Side-chain edits in a minibinder against a Porphyromonas gingivalis peptidase domain

A site built largely from β-strands and their connecting loops offers no simple chemical match for a helical binder. Here, hydrophobic side chains lay among charged groups and exposed backbone, so covering the greasy surface risked burying polar atoms without partners. The target was a C25 family peptidase C-terminal domain-containing protein from Porphyromonas gingivalis, possibly a single domain of it, and the binder was a three-helix protein of 64 residues. However plausible they appear, all structures and binding effects described here were computed, not measured.

Target sequence: DTWTVFGDPSLLVRTLVPTEMQVTAPANISASALTFEVACDYNGAIATLSDDGDMVGTAIVKDGKAIIKLNESIADETNLTLTVVGYNKVTVIKDVKVEGTSIADVANDKPYTVAVSGKTITVESPAAGLTIFDMNGRRVATAKNRMVFEAQNGVYAVRIATEGKTYTEKVIVK

Starting binder sequence: QNFAPMFKSLEDESEDTAMDIFLIMLEHRVNVMRKAGASPAEVQRTAREMIRAFRRFLARKRAQ

Predicted structure:
């Protein structure tokens, strides 16, 4: 009965209930994968891969897809959790199994080096602007060509702005 | 929570660089919250607020 639905106070309560997203993702990921693609019908959703509560990577759904960049190698035979969150949407949680090994990629040809020794971050890149950001978005160091930064425990983002391209590296100081 | 100050240093960066740095910051916030015992719902709420704030930042940057 359609008129009952229109004037029913329970319909208002129902419009507050989260609705579903259609999420498609592989059930498996190679330990050597560089990306993980998630299809989702709600643009703006956040797709996150985690390992025992530690986030491995995250991306925002744009044009029906989220492409999660994997910055670190993933241990074989571990289970990852994919979590997809959207505004007023039922959260989607899926298991993703890490399988197999693949031929290791060729050595990195990047025009810079980033190294951590103890609490010291060293960045070298000829003819480049170097910036370190903390996780509160503050610029904590700037230099050209070479930087030696005495860090605190935490996570940093290092920007390396060369003439041809700007690179971003995550650095963890323990 | 007001996340807008986190993005002030990104005004001079390209949108691609700003996005890369934002995603690192988002990843960090999620990890810190989960290790501190925040529920999935609390983490999701904070993440949504951060994304909304970053989208407003990008809109303002594009208008300049």
């Amino acid at each position: 009965d359609t008129w009952t639905v229109f004037g029913d106070p329970s319909l208002l309560v129902r419009t507050l209930v989260p609705t579903e997203m259609q999420v498609t993702a592989p059930a498996n990921i190679s330990a050597s994968a560089l990306t993980f693609e998630v299809a989702c019908d709600y643009n703006g959703a956040i797709a996150t891969l985690s390992d025992d509560g530690d986030m491995v990577g995250t991306a925002i759904v744009k044009d029906g897809k989220a492409i999660i960049k994997l910055n670190e190698s993933i241990a074989d035979e571990t289970n990852l959790t994919l979590t997809v969150v959207g505004y007023n949407k039922v959260t989607v949680i899926k298991d993703v199994k890490v399988e197999g090994t693949s031929i290791a990629d060729v050595a990195n040809d990047k025009p810079y080096t980033v190294a951590v020794s103890g609490k010291t971050i060293t960045v070298e890149s000829p003819a480049a602007g170097l910036t370190i950001f903390d996780m509160n978005g503050r610029r904590v160091a700037t230099a050209k060509n070479r930087m030696v930064f005495e860090a605190q425990n935490g996570v940093y983002a290092v920007r390396i702005a060369t003439e041809g391209k700007t690179y971003t590296e995550k650095v963890i100081v323990k | 929570q007001n996340f807008a100050p986190m993005f002030k240093s990104l005004e001079d960066e390209s949108e691609d660089t700003a996005m890369d740095i934002f995603l690192i910051m988002l990843e960090h916030r999620v990890n810190v919250m989960r290790k501190a015992g925040a529920s999935p719902a609390e983490v999701q709420r904070t993440a949504r607020e951060m994304i909304r704030a970053f989208r407003r930042f990008l809109a303002r940057k594009r208008a300049q």

In each round, a script applied edits to the template, meaning the best design so far, and the variant was compared with that template. Edited positions always belong to the binder.

Round 1. E27R+H28L altered neighbors in helix 2. E27 had lain against target M55 and formed a salt bridge with target K170, while H28 touched target M135 and V155. The calculation strongly disfavored the pair, and the template was kept. No reliable pose emerged. Arginine may have been repelled by K170, although the loss of the polar histidine could also have mattered.

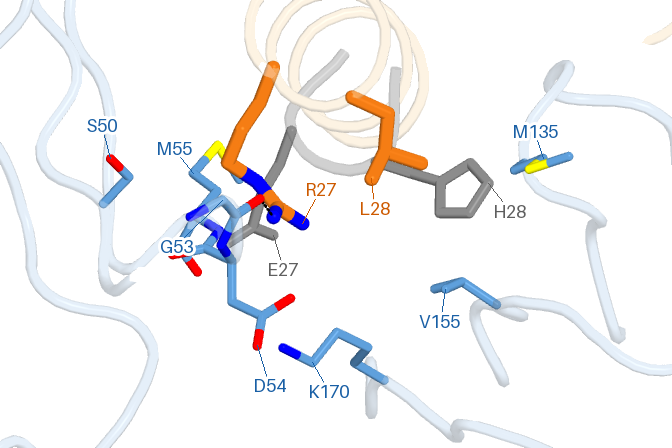
E27R+H28L beside target M55, M135, V155 and K170, with old side chains in gray, new ones in orange and target residues in blue. Here and below, any dashes link polar atoms that lie close in one sampled model; the text counts only contacts that most of the models share.

Round 2. I24D+H28L combined the same leucine with a change at I24, which had rested on target M135, A157 and K170. A large predicted loss followed, and the variant could not be placed with confidence. Burying a carboxylate on this mostly nonpolar patch was probably costly, but H28L, shared with round 1, remained a suspect too.

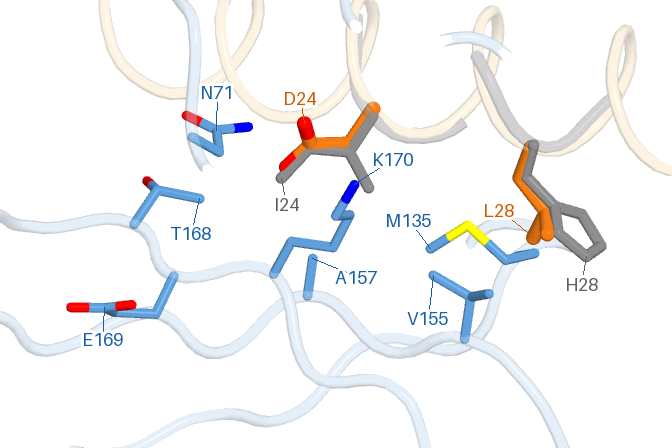
I24D+H28L laid onto the template's pose, near target M135, V155, A157 and K170.

Round 3. E27F+R34H replaced the partner of target K170 and, farther along helix 2, an arginine that only grazed target G53. This variant was disfavored, and its binding mode was uncertain. Phenylalanine might have suited target M55, but it could not have replaced the salt bridge.

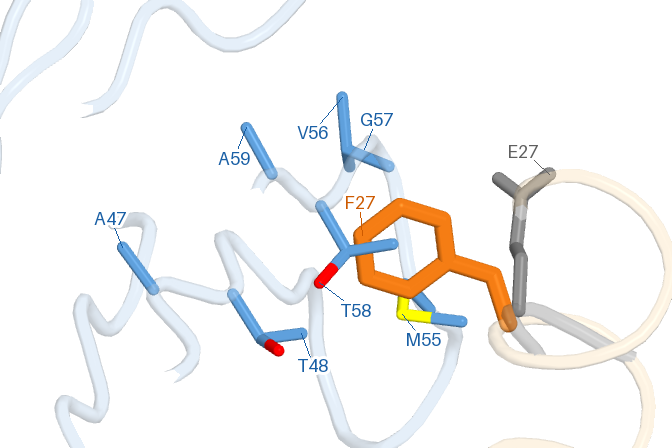
E27F laid onto the template's pose, near target M55, G57 and T58.

Round 4. R48Q+R55P edited helix 3, where R48 had no steady contact and R55 brushed target G44 and I60. The result was a predicted loss. In a shifted pose, Q48 touched target N88 and hydrogen-bonded to the backbone of target G86, N88 and K89, while P55 made no lasting contact. Proline lacks the amide hydrogen a helix needs, and the resulting distortion may have outweighed the new bonds.

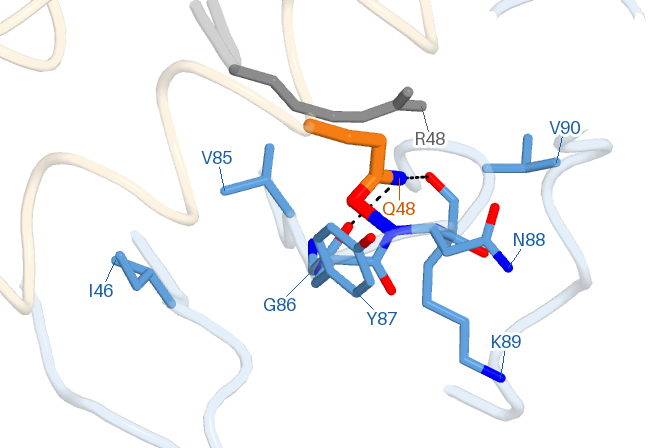
R48Q beside target G86, N88 and K89.

Round 5. E27I+K35Y exchanged the helix 2 residues that formed salt bridges with target K170 and D54, respectively. The calculation disfavored the combination and gave no dependable pose. Both charge pairs were necessarily removed, and the uncharged, largely hydrophobic replacements apparently did not compensate.

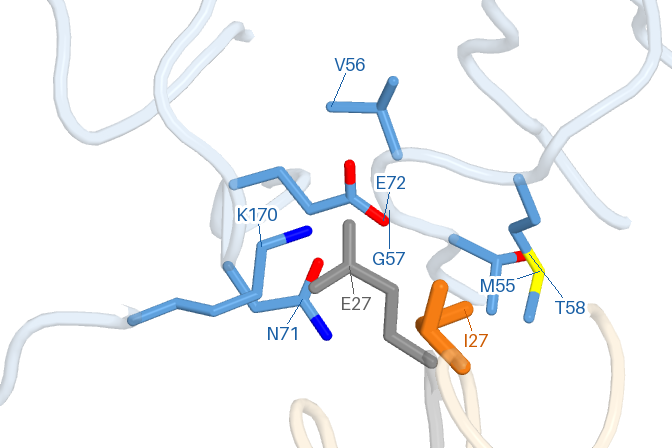
E27I beside target M55, T58, N71 and K170.

Round 6. K35R+R48M changed the lysine paired with target D54 and the unengaged arginine of helix 3. This brought a predicted gain, and the variant became the template. The pose shifted so that binder M19 reached target I60, yet R35 only skimmed D54 and M48 had no consistent partner. The contacts of the edited residues therefore did not explain the improvement.

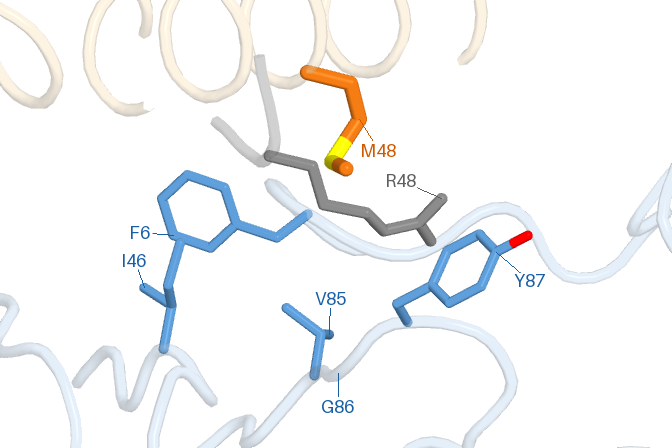
R48M near target I46, V85, G86 and Y87.

Round 7. I21E+A41L involved I21 in helix 2, which had sat on target F133 and A157, and A41 in helix 3, which had no regular contact. The predicted loss was large, with no trustworthy pose. Since position 41 lay outside the interface, the likelier cause was a charge forced onto a hydrophobic surface, echoing round 2.

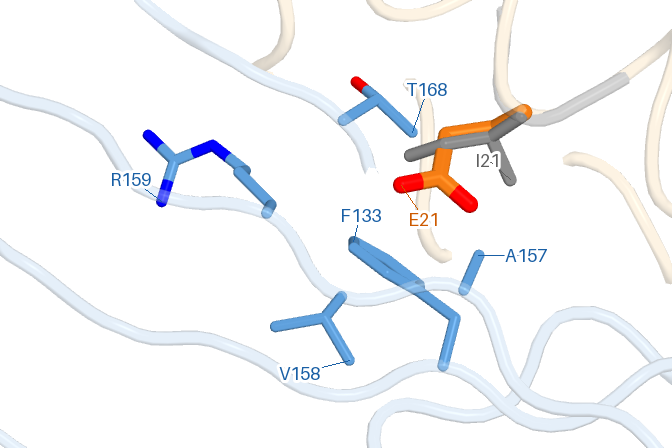
I21E laid onto the template's pose, near target F133, A157 and R159.

Round 8. M19E+I51L altered M19 in helix 2, then touching target I60, and I51 in helix 3, touching target I46. The calculation favored the pair, and both edits were carried forward. E19 formed a salt bridge with target K62, and L51 kept the contact with I46. Binder E27 also gained packing on target G57 and hydrogen bonds to target N71 and the T58 backbone. The new charge pair was a plausible contributor, as was leucine's greater helix propensity.

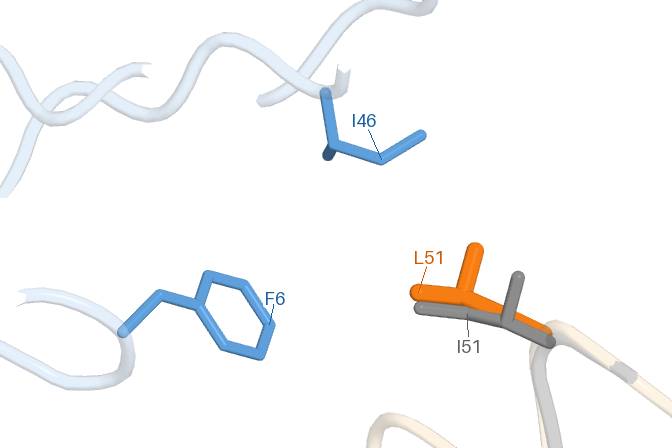
I51L beside target F6 and I46.

Round 9. R34K+L51A shortened two side chains. By now R34 touched target W3 and G53, bonded to the G53 backbone and paired with target D54, while L51 lay on target I46. A predicted loss left the template unchanged. K34 retained only the backbone bond, although A51 still reached I46. Some packing appeared elsewhere, but binder E27 and N31 lost their bonds to the target backbone. Lysine probably could not reproduce the spread of arginine's interactions, and alanine offered less nonpolar surface.

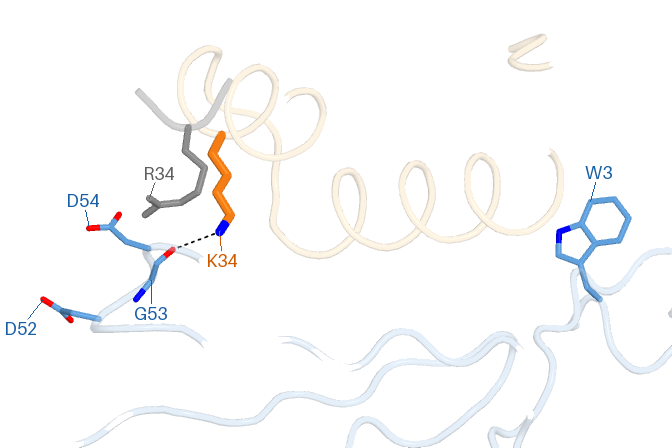
R34K beside target W3, G53 and D54.

Round 10. E27Q+H28N introduced adjacent amides. E27 had been touching target M55 and G57 and bonding to target N71 and the T58 backbone; H28 lay against target M135 and V155. The variant was favored and took over as the template. Q27 packed against M55 and N71 and hydrogen-bonded to T58, N71 and K170, while N28 preserved the histidine's contacts. Glutamine can both donate and accept hydrogen bonds, which may suit this polar cluster better than the residues tried earlier, though its effect was not separated from that of N28.

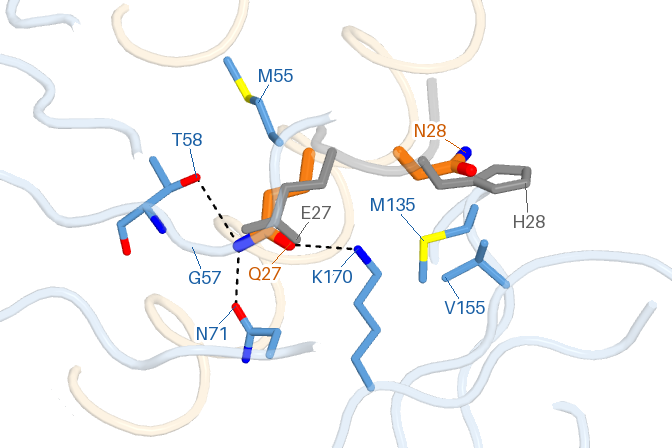
E27Q+H28N among target M55, T58, N71, M135, V155 and K170.

Round 11. I21V+M25F trimmed the helix 2 residue on target F133 and A157 and enlarged the one on target M135. The calculation weighed heavily against it. V21 no longer reached A157, and F25 spread over target F133, M135 and G137. Binder M6 lost target N136, and Q27 stopped packing on target N71. The smaller valine may have left a gap while the rigid ring displaced nearby contacts.

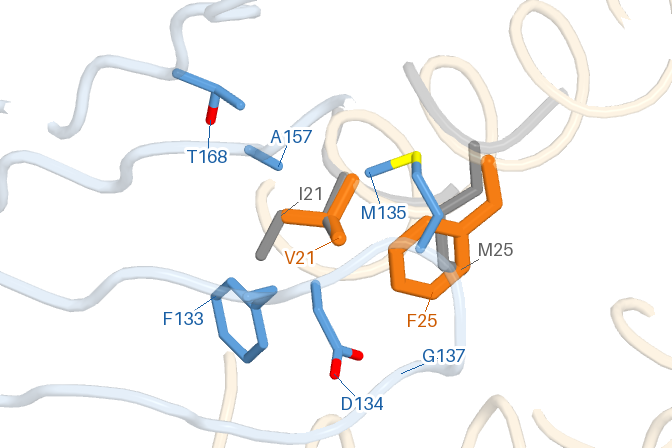
I21V+M25F beside target F133, M135, G137 and A157.

Round 12. M25I+V30I made conservative changes to helix 2 residues resting on target M135 and M55, respectively. The outcome was a predicted loss. Both isoleucines kept those partners, but binder Q27 lost its packing on target N71 and its bond to target K170, and binder N31 no longer packed on target D54. Small differences in shape may have changed how the helix was seated.

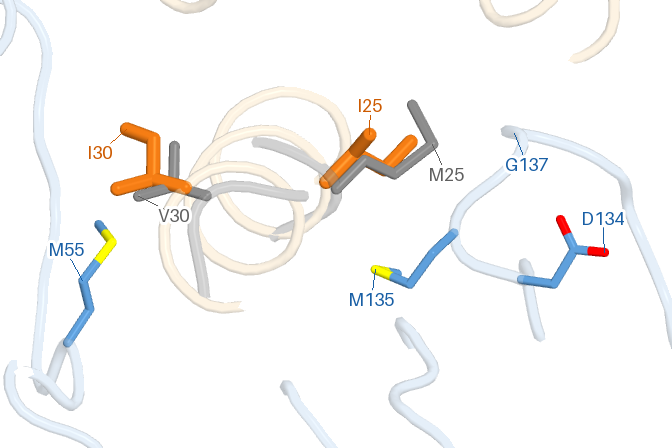
M25I+V30I beside target M55 and M135.

Round 13. S9K+M25W again changed the methionine on target M135, together with S9 in helix 1, which bonded to the backbone of target G137 and, through its own backbone, to target R139. This pair was strongly disfavored. K9 gave up the G137 bond and brought a positive charge close to R139. W25 touched target F133, M135 and G137 and bonded to the target D134 backbone, but binder M6 and I24 lost their contacts with target N136 and M135, respectively. Repulsion and crowding were both plausible causes.

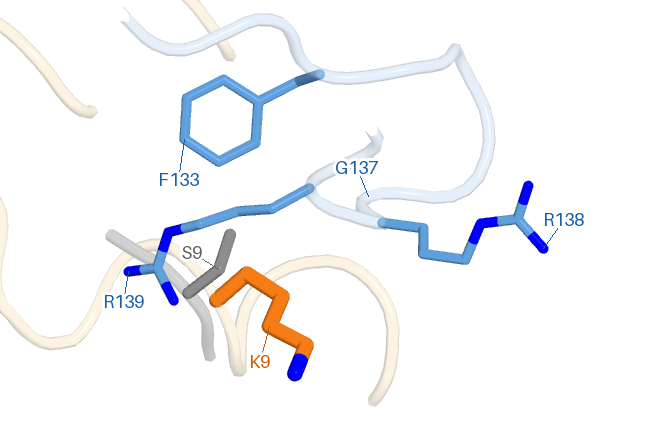
S9K beside target G137 and R139.

Round 14. L26W+V30Y placed aromatic rings in helix 2, where L26 had lightly touched target I46 and T58, and V30 had packed on target M55. A large predicted loss resulted. W26 lay on target M55 and T58, and Y30 on target G53 and M55. Despite added packing elsewhere, binder Q27 lost its bond to T58 and its packing on target N71, and binder S9 stopped packing on target R139. The extra bulk probably pushed the helix out of its preferred position.

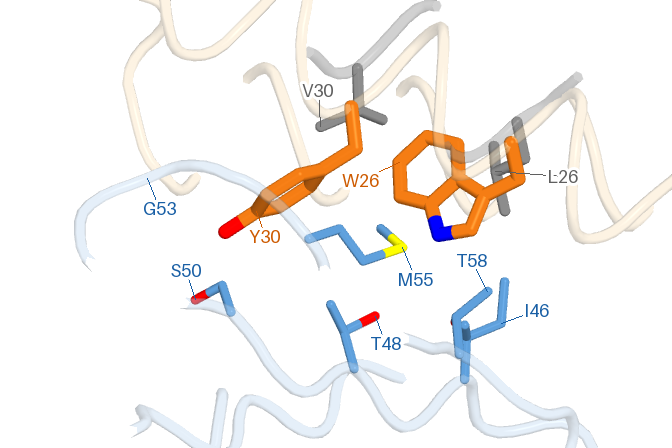
L26W+V30Y beside target G53, M55 and T58.

Round 15. R35H+M48R revisited the positions of round 6. In the current template, R35 formed a salt bridge with target D54 and M48 touched target G86. The calculation disfavored the change. H35 touched and hydrogen-bonded to D54, R48 found no steady partner, and binder Q27 lost interactions with target T58, N71 and K170. Giving up both a charge pair and the methionine contact could account for the result.

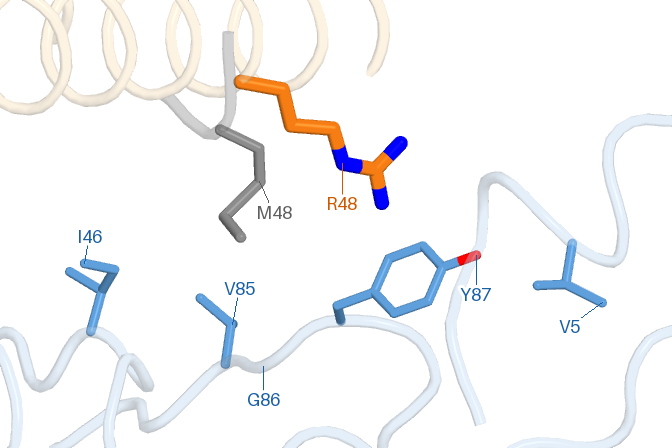
M48R near target V85, G86 and Y87.

Round 16. D20N+E49H removed negative charges from D20 in helix 2, which touched target T168, and E49 in helix 3, which had no persistent contact. The predicted loss was large. N20 still touched T168 and H49 remained unengaged, while binder Q27 lost its bond to target T58 and its packing on target N71. These changes did not readily explain the size of the loss, although weaker attraction to nearby basic target residues was possible.

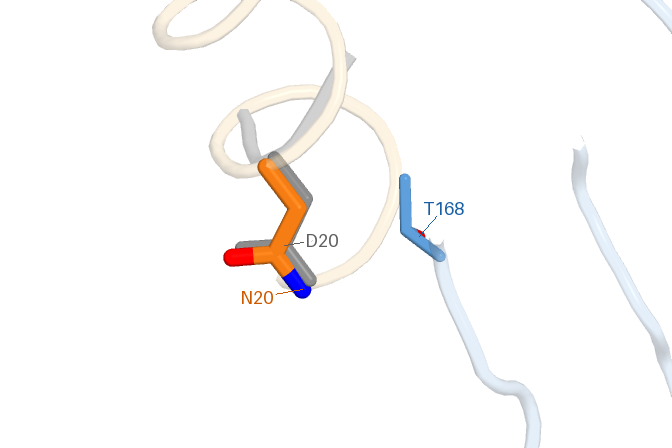
D20N beside target T168.

The best design overall was the template from round 10, carrying M19E+E27Q+H28N+K35R+R48M+I51L. It had a confidently modelled interface and showed a large predicted gain over the start.

Final binder sequence: QNFAPMFKSLEDESEDTAEDIFLIMLQNRVNVMRRAGASPAEVQRTAMEMLRAFRRFLARKRAQ

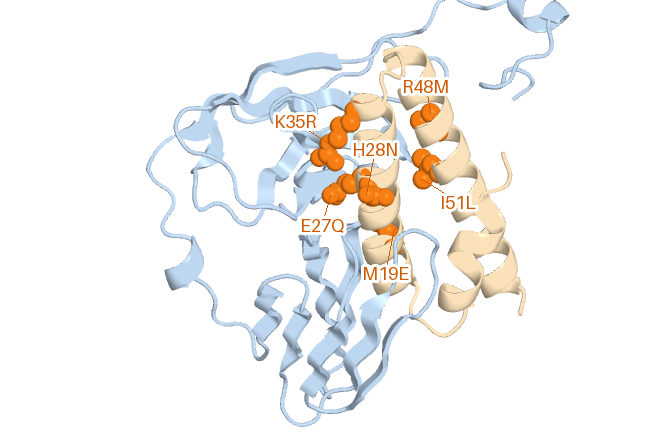
The final complex, with the target in pale blue, the binder in pale orange and side chains that differ from the start as orange spheres.

Because edits always came in pairs, preferences at single positions remained inferences. The predictions favored an interface carried mainly by helix 2, with binder I21, I24 and M25 forming a hydrophobic face against target F133, A157 and M135, and a compact V30 on target M55. Beside this core they favored polar side chains: glutamine at 27 for target T58, N71 and K170, and asparagine at 28. At the margins, the preferred design paired binder E19 with target K62, R34 and R35 with target D54, and the untested E13 with target R139 and R159. It also kept a small hydrogen-bonding serine at 9, aspartate at 20, and nonpolar M48 and L51 against target G86 and I46.

The features to avoid, on the same predictions, were acids at binder positions 21 or 24, positive charges facing target R139 or K170, hydrophobic residues at 27 or 28, aromatic bulk at 25, 26 or 30, and proline in helix 3. The calculation appeared to favor close-fitting side chains that preserved the hydrogen bonds around position 27 over larger ones that merely touched more of the target.